Designing a nanobody against an LprI-like domain

The site on this Burkholderiales protein, a lysozyme inhibitor LprI-like N-terminal domain, poses a mixed chemical problem. Its helices set greasy leucines and a tyrosine among polar glutamines and charged side chains, so a binder must cover hydrocarbon without leaving polar groups stranded. All structures and outcomes here are model predictions, and none has been measured.

Target sequence: MKSWIIAAACCTVATAWAGPTCEGLRTEFDTMACLHRIYQEAEQGLGTRYQELVSLLDADGRKRLRGGQLAWLKSRNTSCSQRKGTSTLIDPRCMAEVTTARTQWLQERIGECRGAAGCLNDRL

Starting nanobody (VHH): QVQLVESGGGLVQAGGSLKVSCAASGRDFEYYSMAWFRQAPGKEREFVSGITSSGRTKYADSVKGRFTISRDNTKNTVSLQMDSLKPEDTAVYYCAAFLNLNLGNVPAEFFDYWGQGTQVTVSS

Modelled complex:
């Protein structure tokens, strides 16, 4: 009948939803849910930047970007897949990291298009 | 390159149902986001519904709850089930494809490939 006020305000979940990392979470289930959310956010960011870059490019640039994006999508799916028995498993950490890196690449191309040099189609 | 052919249009009574389908030929269908647009006479082409390569869906407010989009990557098809049809749903329905992974409010001019359309007529 002694120690009661164990204000162990352990908020295991709220930080994971707001933070950019999925480390330090209590369970593997929480880690996978966190990675899935980061991957979903990364894909939304990718789509937004891709559409933005398309809007800045001429017809030649759009064709080059589309070809590169298709090749990148294939490469991502190959790199982030593992065969397990009769199934193919997607690694959500790989997906999130590779997708974020591609989004940064798109952001750099957007920055070039809006800079003094203008769009550089050869970089697409 | 992707070639798109719509089918399944026709005449239906108000309150009825109709399913339109889009067959894609060419490689790499699984990487494309697919959308249905419609155009009534004298009006601008408008977004109806879309489905990403990962299966996420979006609907225009005017069709939400009545229309259902689906895709089958083994058959290279996308379908639109249209229930509770209204006369204002009368239009030519177009299938379109784009590599964007986010379906936001993507203007029609960003879609790379289009079908020839299928007529849907809803009589009172």
């Amino acid at each position: 009948m002694k120690s009661w006020i164990i204000a162990a305000a352990c908020c295991t979940v709220a930080t994971a939803w707001a933070g950019p990392t999925c480390e330090g979470l209590r369970t593997e289930f929480d880690t996978m849910a966190c990675l899935h959310r980061i991957y979903q956010e990364a894909e939304q960011g990718l789509g937004t930047r891709y559409q933005e870059l398309v809007s800045l490019l001429d017809a030649d640039g759009r064709k080059r970007l589309r070809g590169g994006q298709l090749a990148w999508l294939k490469s991502r799916n190959t790199s982030c897949s593992q065969r397990k028995g009769t199934s193919t498993l997607i690694d959500p950490r790989c997906m999130a990291e590779v997708t974020t890196a591609r989004t940064q690449w798109l952001q750099e191309r957007i920055g070039e298009c809006r800079g003094a040099a203008g769009c550089l189609n050869d970089r697409l | 390159q992707v070639q798109l052919v719509e089918s399944g249009g026709g005449l239906v009574q108000a309150g009825g149902s109709l399913k339109v389908s889009c067959a894609a030929s060419g490689r790499d269908f699984e990487y494309y986001s697919m959308a249905w647009f419609r155009q009534a006479p004298g009006k601008e082409r408008e977004f109806v519904s879309g489905i990403t390569s990962s299966g996420r869906t979006k609907y225009a407010d005017s069709v939400k709850g009545r229309f259902t989009i689906s895709r089958d990557n083994t058959k290279n098809t996308v379908s639109l089930q249209m229930d509770s049809l209204k006369p204002e749903d009368t239009a030519v329905y177009y299938c379109a494809a784009f590599l964007n992974l986010n379906l936001g409010n993507v203007p029609a001019e960003f879609f790379d490939y289009w079908g020839q359309g299928t007529q849907v007529t809803v009589s009172s």

Numbering is sequential along each chain, not by an antibody scheme. Substitutions are always in the binder. Each variant is compared with the reference, the best design so far.

1. Q: In the binder's CDR3 loop, Phe98 rests against target Tyr50 and Asp112 forms a salt bridge with target Arg66. What does Phe98→Asn/Asp112→Tyr do? A: Predicted affinity decreases sharply, and no reliable binding pose emerges. Losing the charge pair may be responsible, but the aromatic contact is removed too.

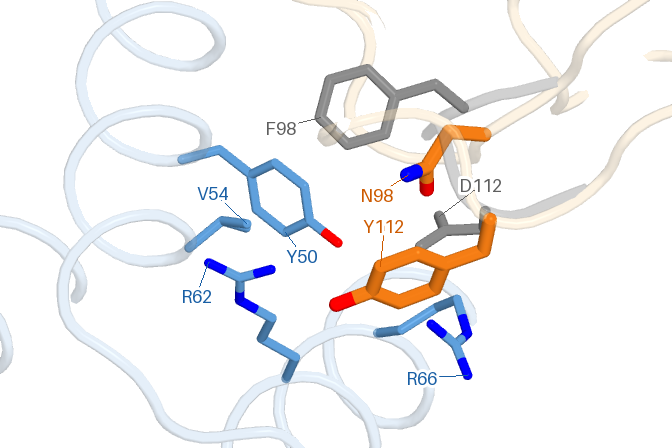
Phe98→Asn/Asp112→Tyr overlaid on the earlier pose near target Tyr50 and Arg66, with old side chains gray, new ones orange and target residues blue. Only one of the repeated predictions is pictured each time, with dashes for its possible hydrogen bonds; the description keeps to bonds found in a majority of the models.

2. Q: CDR3 Asn100 hydrogen-bonds to target Gln51, while Leu101 touches target Glu43, Leu46 and Leu73. How does Asn100→Lys/Leu101→Gly fare? A: It is expected to hurt badly, and the model cannot place the binder with confidence. Glycine gives up hydrophobic cover and loosens the loop, while lysine may bring charge where it fits poorly.

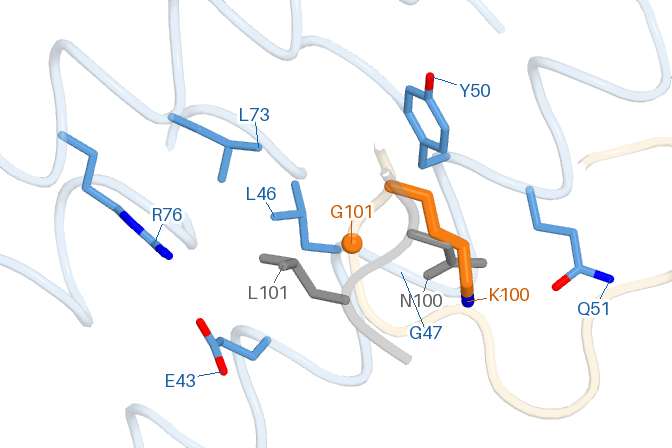
Asn100→Lys/Leu101→Gly overlaid on the earlier pose near target Leu46, Gln51 and Leu73.

3. Q: CDR1 Tyr31 covers target Leu70, Leu73 and Lys74; CDR3 Phe110 meets target Gln51, Val54 and Ser55. What follows from Tyr31→Ser/Phe110→Tyr? A: Predicted affinity decreases steeply, with no dependable pose. Serine is probably too small to cover the leucines, though the added hydroxyl at 110 could also cost something.

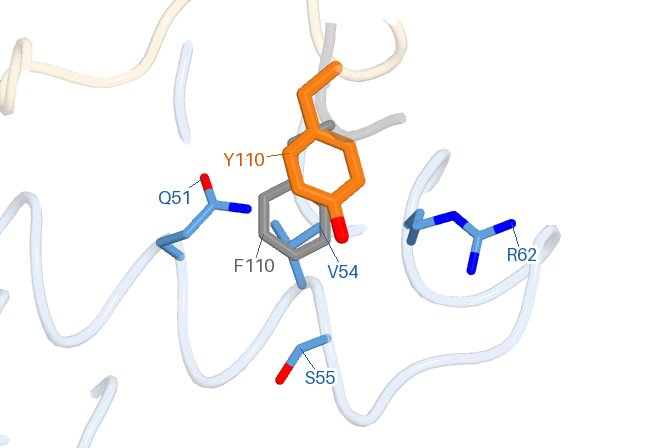
Phe110→Tyr with target Gln51, Val54 and Ser55.

4. Q: CDR3 Val106 only grazes target Gln51, and Asp112 pairs with target Arg66. What about Val106→Thr/Asp112→Gln? A: A large decrease in affinity is predicted, and the pose is uncertain. Since Val106 makes so little contact, suspicion falls on glutamine, which can hydrogen-bond but cannot balance arginine's charge.

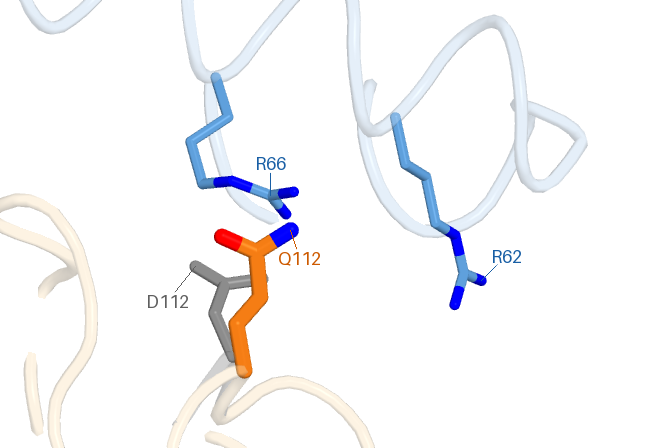
Asp112→Gln overlaid on the earlier pose near target Arg62 and Arg66.

5. Q: CDR3 Leu99 nestles among target Arg66, Gln69, Leu70 and Leu73, and Asp112 also engages Arg66. What is the effect of Leu99→Lys/Asp112→Trp? A: The pair is expected to hurt greatly, leaving no trustworthy pose. It plausibly puts positive charge into a greasy patch beside Arg66 while removing that arginine's acidic partner.

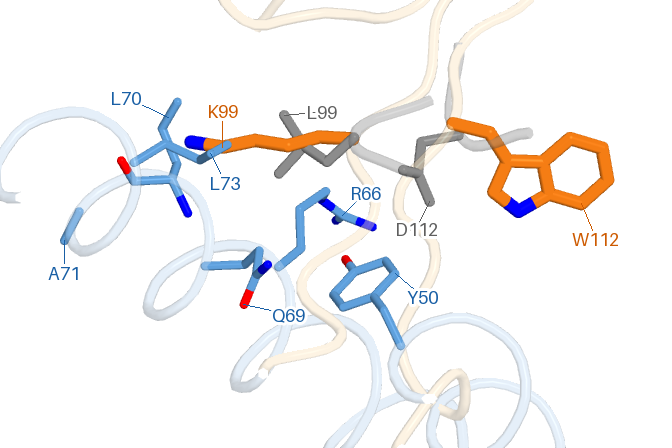
Leu99→Lys/Asp112→Trp overlaid on the earlier pose near target Arg66, Leu70 and Leu73.

6. Q: CDR3 Asn102 lies against target Gln44 and Gly47. What does Asn102→Tyr bring? A: Predicted affinity increases, making this the reference. Tyrosine touches the same residues, and binder Asn105 gains a backbone hydrogen bond to target Gln51. In this version of the loop, a flat ring may suit the open helix surface at glycine.

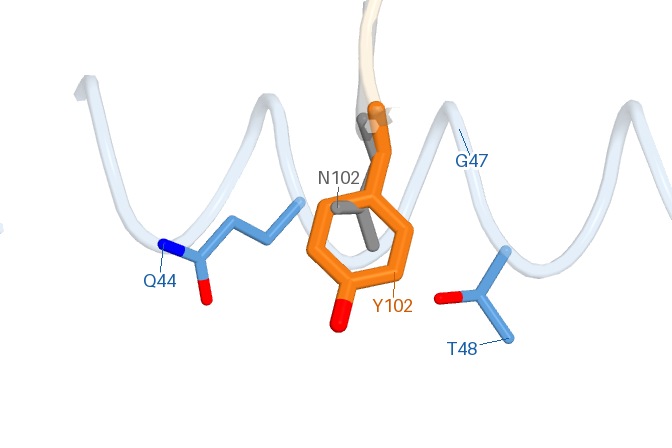
Asn102→Tyr with target Gln44, Gly47 and Thr48.

7. Q: Phe98 touches target Tyr50, whereas CDR3 Phe111 has no lasting target contact. How does Phe98→Ala/Phe111→Leu compare? A: It is expected to help, and both substitutions are carried forward. Neither new side chain steadily touches the target. Instead, binder Leu99 reaches Tyr50, and Asn100 meets target Leu46 and hydrogen-bonds to Gln69, although the loop gives up contacts with Glu43, Gly47 and Leu73. Smaller side chains may let CDR3 settle differently.

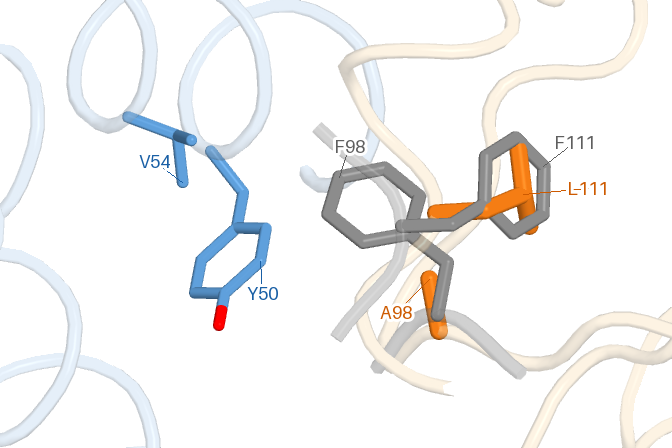
Phe98→Ala/Phe111→Leu with target Tyr50 and Val54.

8. Q: Tyr102 now sits over target Gly47 and Thr48, and Phe110 against target Val54. What happens with Tyr102→Lys/Phe110→Ile? A: Predicted affinity decreases greatly, and the pose shifts. Lys102 makes a backbone hydrogen bond to target Gln51, while Ile110 touches Gln51, Val54 and Ser55. These contacts do not explain the loss, though branched isoleucine may be a poor substitute for a flat ring.

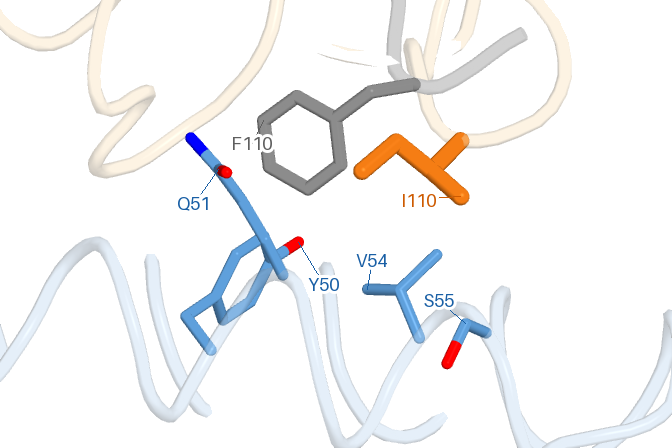
Phe110→Ile with target Gln51, Val54 and Ser55.

9. Q: With Tyr102 over target Gly47 and Thr48, what does Tyr102→Asn do alone? A: Predicted affinity is essentially unchanged, so the reference stays. Asparagine keeps the Gly47 contact and hydrogen-bonds to Thr48, while binder Asn100 loses some contact with target Gln69. In the resettled loop, a hydrogen bond apparently compensates for the ring.

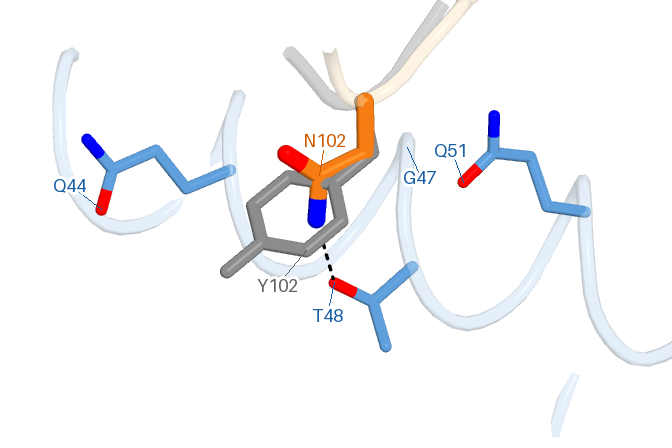
Tyr102→Asn with target Gly47 and Thr48.

10. Q: Neither CDR2 Arg56 nor CDR3 Pro107 touches the target consistently. What comes of Arg56→His/Pro107→Arg? A: An increase in affinity is predicted, and this becomes the reference. His56 meets target Gln44, while Arg107 makes no lasting contact. Binder Leu103 gains a backbone hydrogen bond to Gln44 and Leu99 regains target Leu73, though contacts with Val54 and Gln69 diminish. Either the histidine contact or a loop freed of proline could be responsible.

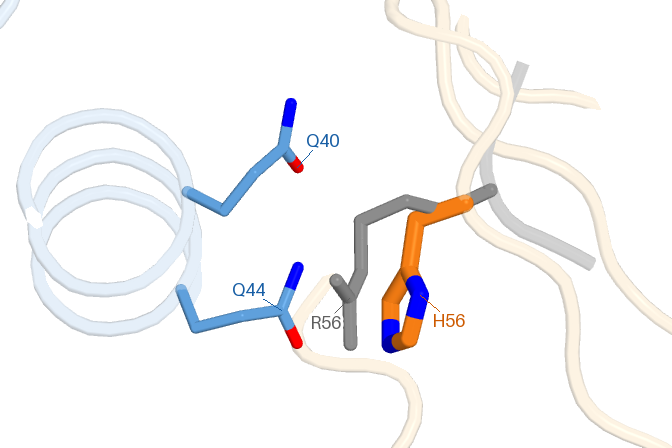
Arg56→His with target Gln40 and Gln44.

11. Q: Asn100 touches target Leu46 and Tyr50 and hydrogen-bonds to Gln69; Phe110 now leans on target Gln51. How does Asn100→Leu/Phe110→Trp fare? A: It is expected to hurt considerably. Leu100 keeps the same neighbors but cannot hydrogen-bond through its side chain, and Trp110 lies against target Val54, Ser55 and Arg62. Binder Asp28 loses packing with target Lys74, and Leu103 its bond to Gln44. Lost polar pairing or tryptophan's bulk may be the cause.

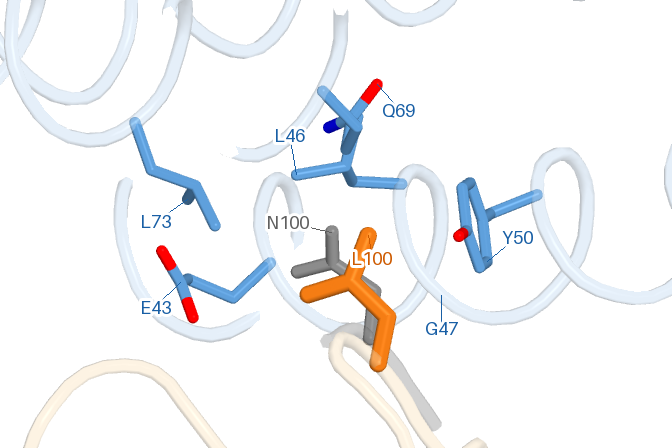
Asn100→Leu with target Leu46, Tyr50 and Gln69.

12. Q: Leu99 contacts target Arg66, Gln69, Leu70 and Leu73, while Leu101 now just brushes target Gln44, Gly47 and Gln51. What does Leu99→Arg/Leu101→Val do? A: Predicted affinity decreases sharply, and no convincing pose is found. As with lysine at 99, positive charge among leucines and beside Arg66 is the likelier problem, though valine is not tested alone.

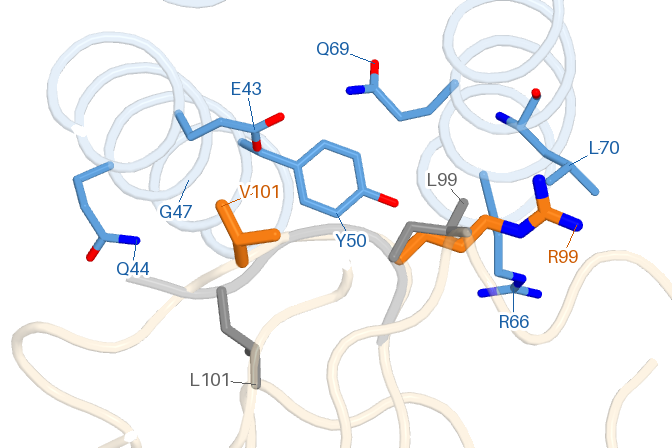
Leu99→Arg/Leu101→Val overlaid on the earlier pose near target Gly47, Arg66 and Leu70.

13. Q: CDR1 Asp28 touches target Leu70 and forms a salt bridge with Lys74; Leu99 occupies the patch around target Leu70 and Leu73. What about Asp28→Thr/Leu99→Tyr? A: The predicted decrease in affinity is large. Thr28 keeps only Leu70, while Tyr99 retains leucine's neighbors. The missing salt bridge is a plausible cause, but tyrosine may also fit less snugly.

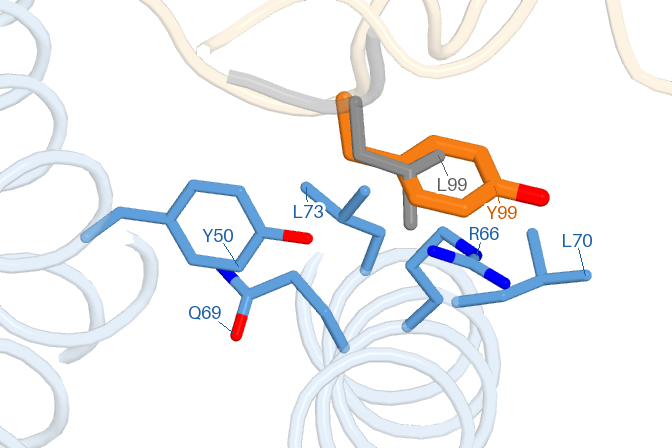
Leu99→Tyr with target Arg66, Gln69, Leu70 and Leu73.

14. Q: Asn100 touches target Leu46 and Tyr50 and bonds to Gln69. Tyr102 covers target Gln44, Gly47 and Thr48, with a backbone hydrogen bond to Gln51. What follows from Asn100→Tyr/Tyr102→Asn? A: Predicted affinity holds about level, and the reference is kept. Tyr100 preserves a Gln69 hydrogen bond and adds Gly47 contact and a backbone bond to Gln51, but Asn102 only skims Gln51. Binder Phe110 gains target Val54 and Ser55, while Leu99 loses Leu73 and Leu103 its Gln44 bond. Gains and losses seem to cancel.

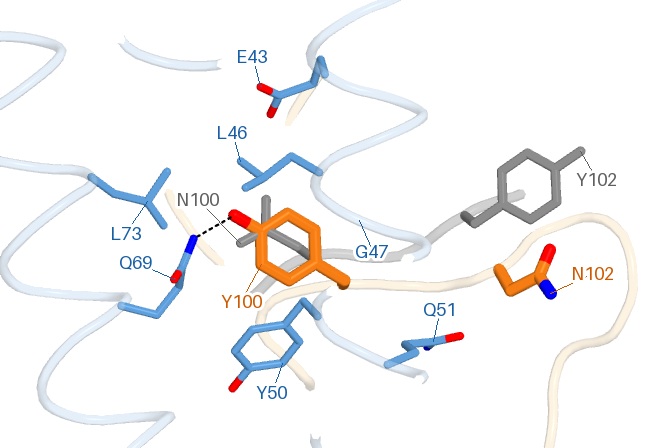
Asn100→Tyr/Tyr102→Asn with target Leu46, Gly47, Tyr50, Gln51 and Gln69.

15. Q: Tyr102 covers target Gln44, Gly47 and Thr48, and both it and CDR3 Asn105 make backbone hydrogen bonds to target Gln51. What does Tyr102→Asn/Asn105→Thr do? A: Predicted affinity increases, and both substitutions are kept. Asn102 touches Gln44, hydrogen-bonds to Thr48 and retains the backbone bond to Gln51. Thr105 also hydrogen-bonds to Gln51, although Leu103 loses its Gln44 bond. Threonine's short hydroxyl side chain may suit this polar cluster, but its contribution is not isolated.

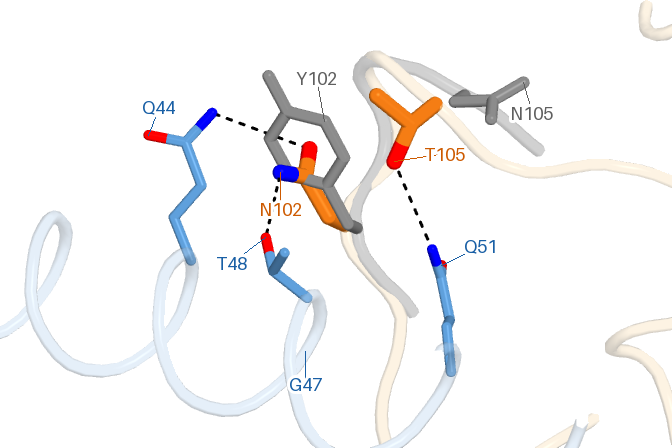
Tyr102→Asn/Asn105→Thr with target Gln44, Thr48 and Gln51.

Variant 15 is the best overall, with a confidently modelled interface and far higher predicted affinity than the start. It carries Arg56→His/Phe98→Ala/Asn105→Thr/Pro107→Arg/Phe111→Leu, with position 102 back to asparagine.

Final sequence: QVQLVESGGGLVQAGGSLKVSCAASGRDFEYYSMAWFRQAPGKEREFVSGITSSGHTKYADSVKGRFTISRDNTKNTVSLQMDSLKPEDTAVYYCAAALNLNLGTVRAEFLDYWGQGTQVTVSS

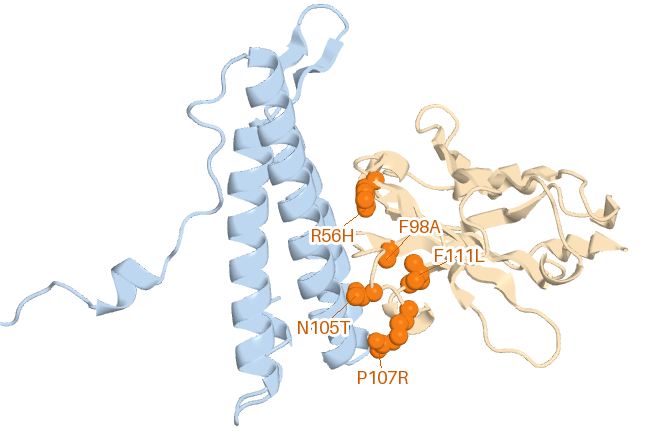
The final complex, with the target pale blue, the binder pale orange and side chains that differ from the start as orange spheres.

The predictions favor a hydrophobic core flanked by acids: binder Leu99 and Tyr31 cover target Leu70 and Leu73, while Asp28 and Asp112 pair with target Lys74 and Arg66. Around it, they favor neutral hydrogen-bonding groups: Asn or Tyr at 100 for target Gln69, Asn at 102 for Thr48 (a tyrosine ring also serves), and Thr105 for Gln51. Binder Ser54 and Tyr113 add bonds to target Gln40 and Arg66, though neither is varied. Smaller side chains at 98 and 111 are favored together, as is keeping Phe110.

The models disfavor removing either acid, placing positive charge at 99, 100 or 102, and shrinking Tyr31 or Leu101. These warnings all come from paired substitutions, so the blame on any single position remains an inference.